A methionine, greasy and flexible, sits between a proline and a histidine in a helix of the target, Peptidase S51. Neighboring loops add aromatic, polar and charged side chains to the site.

Target sequence: MTGPLVLVGGGEFTEGCDFDAEVVAAVGATEVAILATGWAYENPAKTVAQATDWFASLGVATREVPVYTRPDALLSENVDAIASAKLIYLTGVSPMHMRSVLAGTPFLDALTAAWSGGAALVGSGAGADVICDPMVDTRGGAFTVGLGLLSGVAVVARSDQWSPDKVRRTIDLASKDVFVVELPERTAIVLDDPAAGSWRSAGVGTPVVHLAGSISSIGSLPLPSL

Starting minibinder, 86 residues: MREFIREMYKDYTFEELLSMLYEIRDNVKISGTVSEKSKERFDVLIELLIDLMKTEGVKDPEEAKEELKEEFPDILTDEEIDELFE

All structures and binding outcomes here come from evaluating computer models, not from measurement. Each variant edits the baseline, the best binder so far.

## Variant 1: M8L, E15N

M8L branches a side chain in binder helix 1, and E15N removes a charge from helix 2. The starting design cannot be placed reliably, so its contacts are unknown. Predicted binding is essentially unchanged, the placement stays uncertain, and neither edit is kept.

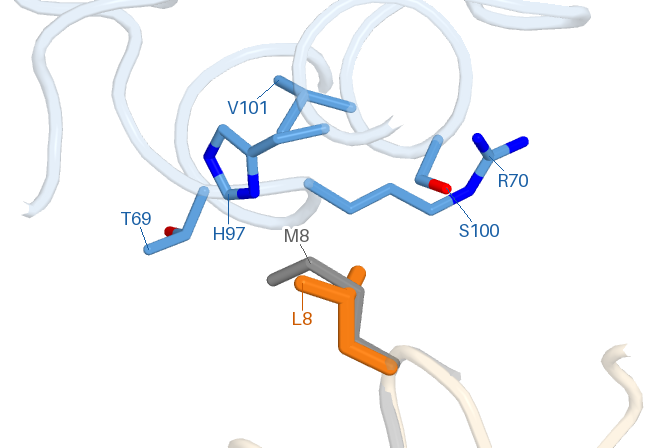
M8L, old side chain gray and new orange, with target R70, S100 and V101 in blue. The close-ups each come from a single predicted structure, whose polar contacts are dashed; a bond that most other predictions lack is treated as absent in the text.

## Variant 2: E23M, I30E

In helix 2, E23M removes a carboxylate and I30E adds one, again at positions with unknown partners. The pair is predicted to weaken binding and is dropped. No dependable structure explains why.

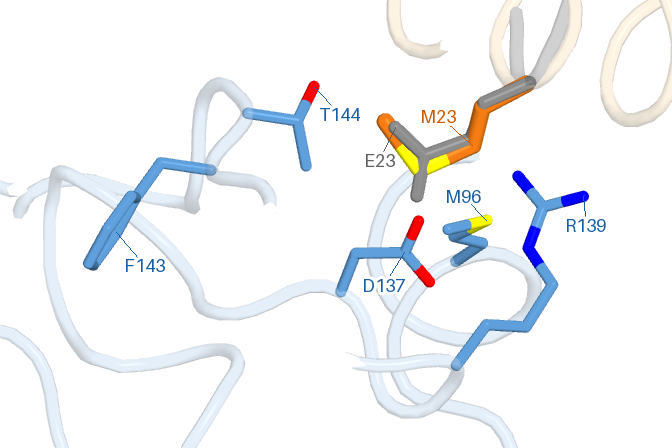
E23M with target M96, D137 and R139, the old binder overlaid on the new pose.

## Variant 3: E15K, R41M

E15K reverses a charge, while R41M neutralizes one in helix 3. Together they are predicted to improve binding, giving a new baseline. Binder M41 rests against target Y41, while K15 lies unfavorably near target R139, also positive. The methionine contact may help, but neither edit is isolated.

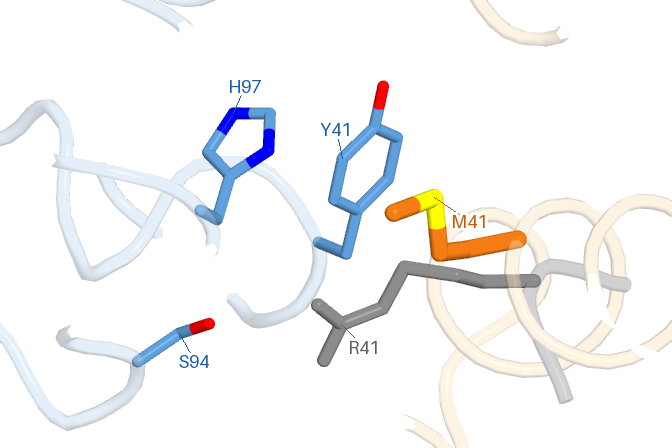
R41M with target Y41, S94 and H97.

## Variant 4: M8Q, D26L

M8Q replaces a methionine lying against target R70 and V101, and D26L an aspartate grazing target T138. Predicted binding holds level, so the baseline stands. Q8 hydrogen-bonds to target S100 and L26 meets target V93, but gains and losses across the interface may cancel.

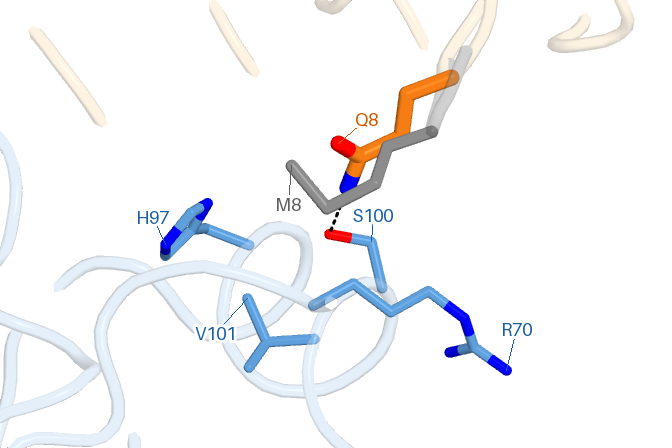
M8Q with target R70, S100 and V101.

## Variant 5: S38Q

S38Q lengthens a helix 3 residue that hydrogen-bonds to target E42 and the target Y41 backbone. It makes little predicted difference and is not kept. Glutamine still bonds to E42 and leans on Y41, apparently an even trade.

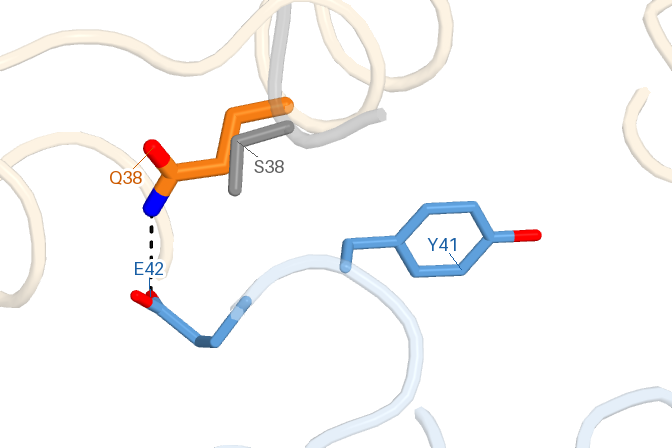
S38Q with target Y41 and E42.

## Variant 6: M8Q, S38Q, M41R

M8Q alters the contact with target R70 and V101, while S38Q and M41R change two neighbors of target Y41. The combination is predicted to impair binding and is discarded. Its placement is too uncertain to reveal a cause.

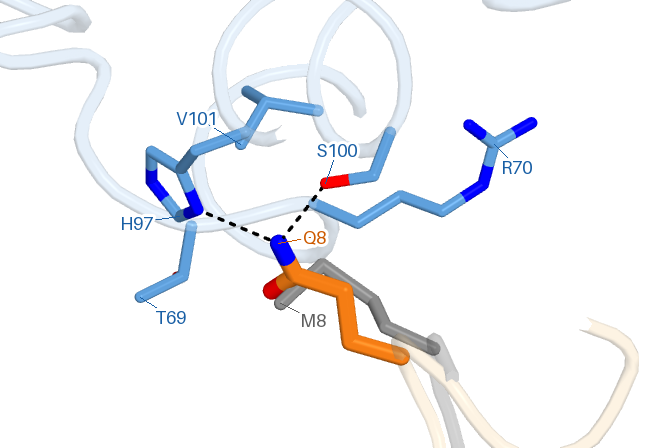
M8Q with target T69, R70 and S100.

## Variant 7: F4M, M8Q

F4M removes a helix 1 ring from target P71, and M8Q again replaces the methionine beside target V101. These edits are predicted to weaken binding, and the baseline stays. Aromatic rings sit well on proline, so that loss may matter, though no reliable pose confirms it.

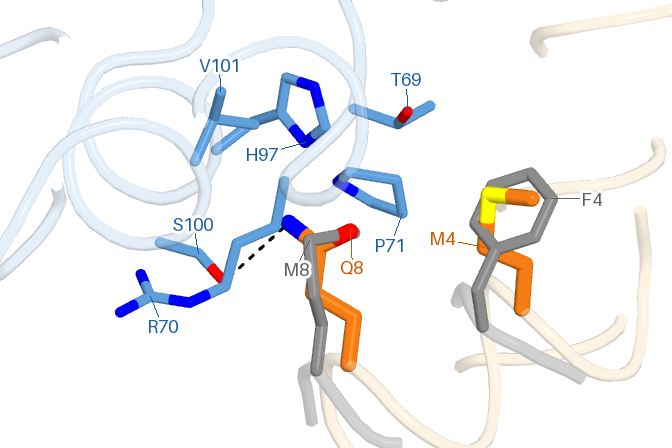
F4M and M8Q with target R70, P71 and S100.

## Variant 8: M8Q, Y22F

M8Q, beside target R70, now accompanies Y22F, which strips the hydroxyl from a helix 2 ring touching target R139. This pairing is predicted to impair binding and is set aside. The new contacts are unresolved, leaving the reason open.

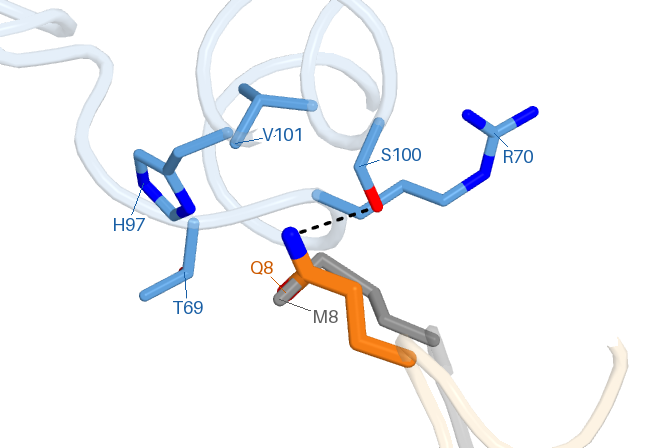
M8Q with target R70, H97 and V101.

## Variant 9: M8Q, K15E, M41R

M8Q joins two reversions, K15E beside target R139 and M41R against target Y41. The set is predicted to strengthen binding and becomes the baseline.

Q8 hydrogen-bonds to target S100 and the backbones of R70 and S100. E15 turns repulsion into a salt bridge with R139, and binder R41 touches Y41 while bonding to target S94. This baseline differs from the start only by M8Q, so glutamine helps in that setting. Earlier Q8 variants all carry K15, whose charge may mask the benefit.

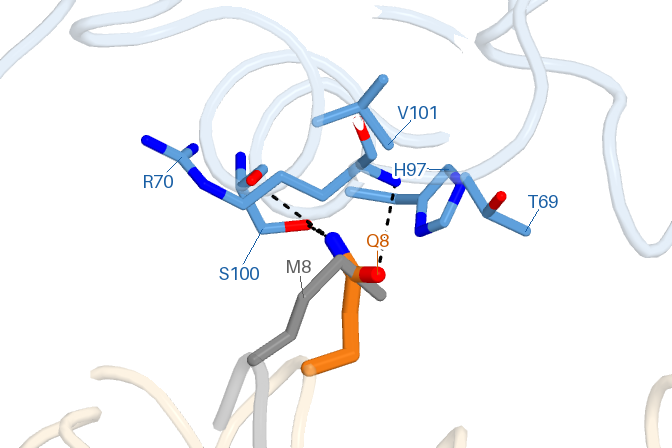
M8Q with target R70, H97 and S100.

## Variant 10: D26E

D26E adds a methylene to a helix 2 aspartate that brushes target T138 and K166. It is predicted to improve binding greatly and is carried forward.

E26 merely skims K166, so its own contacts do not explain the gain. Elsewhere, binder Q8 meets target H97, Y12 meets target R99, and E23 bonds to the target M96 backbone. The whole interface may be settling more closely.

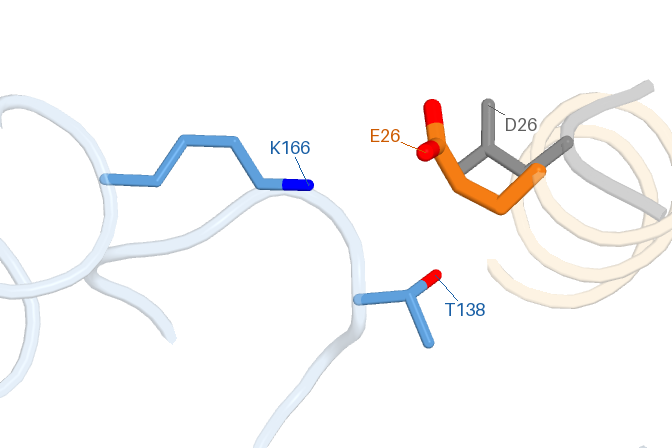
D26E with target T138 and K166.

## Variant 11: F4L, Y9F

In helix 1, F4L replaces the ring on target T69 and P71. Y9F removes the hydroxyl from a tyrosine that touches target H97 and S100 and hydrogen-bonds to H97. The edits are predicted to weaken binding sharply, and both are dropped.

L4 finds no lasting partner, and F9 retains only S100. Either loss could contribute, since leucine has less reach and phenylalanine cannot supply the bond.

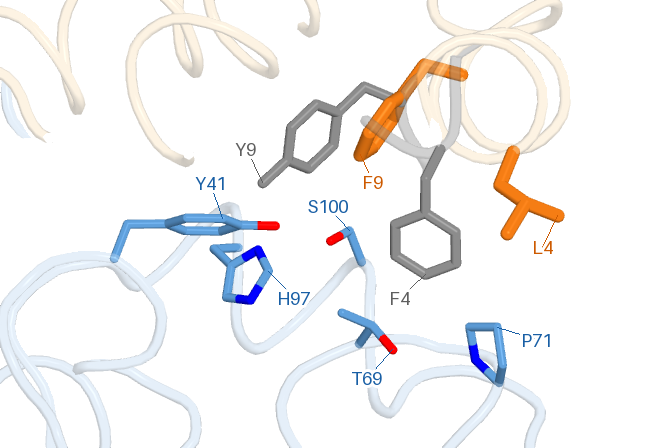
F4L and Y9F with target T69, P71, H97 and S100.

## Variant 12: E23P, K37L

E23P replaces a glutamate lying along target S94, P95 and M96, bonded to S94 and the M96 backbone. K37L changes a helix 3 contact with target Y41. The variant is predicted to impair binding severely and is rejected. No trustworthy pose emerges, but proline cannot make those bonds and may distort helix 2.

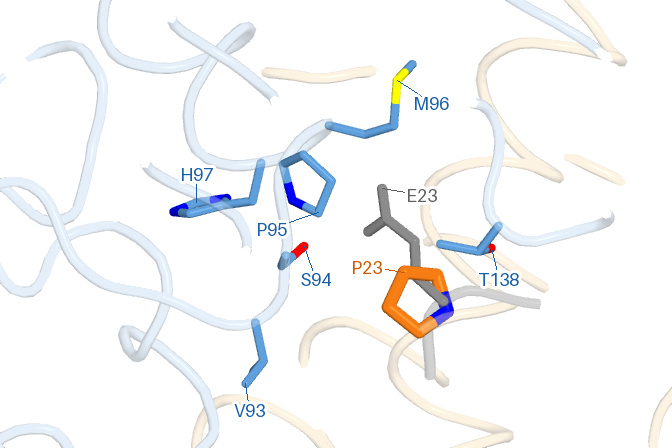
E23P with target S94, P95 and M96, the variant overlaid on the earlier pose.

## Variant 13: Y12Q, E15D

Y12Q replaces a loop tyrosine that contacts and hydrogen-bonds to target M96, R99 and S100. E15D shortens the partner of target R139. Together they are predicted to weaken binding, so the baseline remains.

Q12 hardly reaches R99. D15 keeps the salt bridge but approaches the negative target D137. Lost packing, new repulsion or both may be responsible.

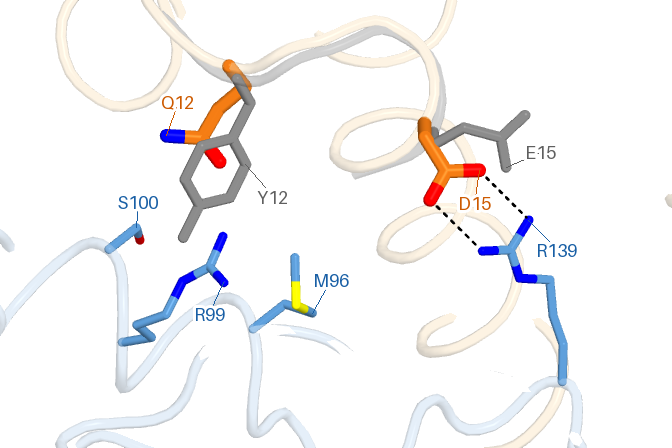
Y12Q and E15D with target M96, R99, S100 and R139.

## Variant 14: E26L, A64L

E26L replaces the glutamate skimming target K166, and A64L enlarges a helix 4 residue with no stable target contact. The pair is predicted to strengthen binding, and both edits enter the baseline.

L26 nestles against target T138, and binder N27 gains a hydrogen bond to target E42. L64 still has no steady partner, making position 26 the likelier, though unproven, contributor.

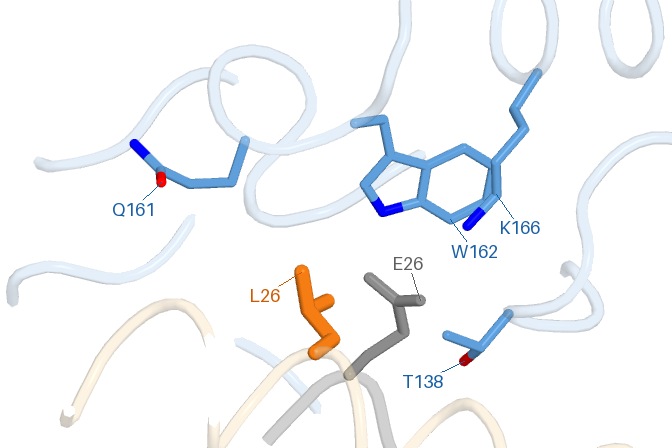
E26L with target T138, Q161, W162 and K166.

## Variant 15: I5L, E16I, K37F

I5L and K37F reshape two contacts with target Y41. E16I replaces a helix 2 glutamate that touches target M96 and forms a salt bridge with R99. The trio is predicted to impair binding heavily and is discarded. Isoleucine cannot keep that bridge, a plausible cause, but the uncertain pose leaves all three edits suspect.

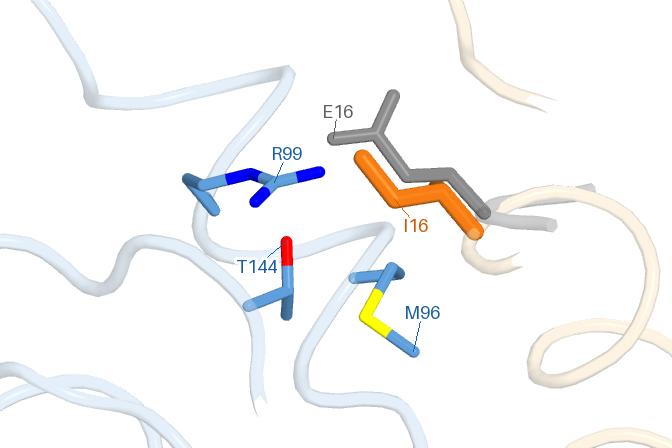
E16I with target M96, R99 and T144.

## Variant 16: Y12M, K37P

Y12M replaces the tyrosine spanning target M96, R99 and S100, and K37P the lysine against target Y41. Predicted binding scarcely moves, and the baseline is retained. M12 still contacts M96 and P37 still meets Y41, suggesting that nonpolar contact can suffice at these positions.

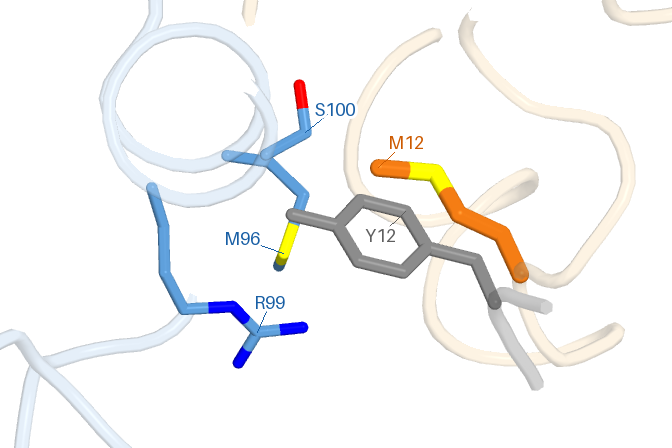
Y12M with target M96, R99 and S100.

## Variant 17: E23F, K37L

E23F puts a ring in place of the glutamate bonded to target S94 and M96, with K37L beside target Y41. This is predicted to weaken binding drastically, and neither edit is kept.

The binder cannot be positioned with confidence. Every replacement of E23 removes its side-chain hydrogen bonding, a likely common cause, although each comes with another edit.

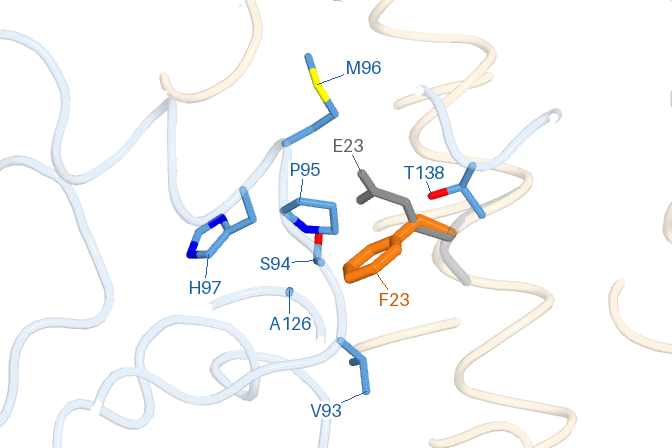
E23F with target S94, P95, M96 and T138, the variant overlaid on the earlier pose.

## What the target wants

The best design is variant 14, carrying M8Q, D26L and A64L relative to the start, and it is predicted to bind far better.

Final sequence: MREFIREQYKDYTFEELLSMLYEIRLNVKISGTVSEKSKERFDVLIELLIDLMKTEGVKDPEELKEELKEEFPDILTDEEIDELFE

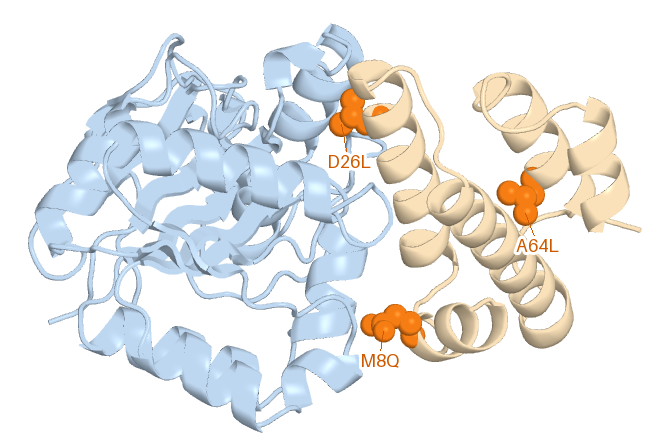
The final complex, target pale blue and binder pale orange, with changed side chains as orange spheres.

Along the target's M96 helix, the predictions favor hydrogen-bonding binder residues: Q8 for S100, Y9 for H97, and E23 for the M96 backbone and adjacent S94. They also favor glutamates at binder positions 15 and 16, opposite target R139 and R99.

Around this polar center, the models prefer an aromatic ring at binder position 4 against target P71, tyrosine or perhaps methionine at 12 against M96, and leucine at 26 against T138. Binder I5, K37 and R41 flank target Y41, while position 38 accepts serine or glutamine for target E42.

Although mostly based on combined edits, the predictions argue against a positive charge at binder position 15, nonpolar residues at 16 or 23, leucine or phenylalanine at 37, and losing the ring at 4 or the hydroxyl at 9.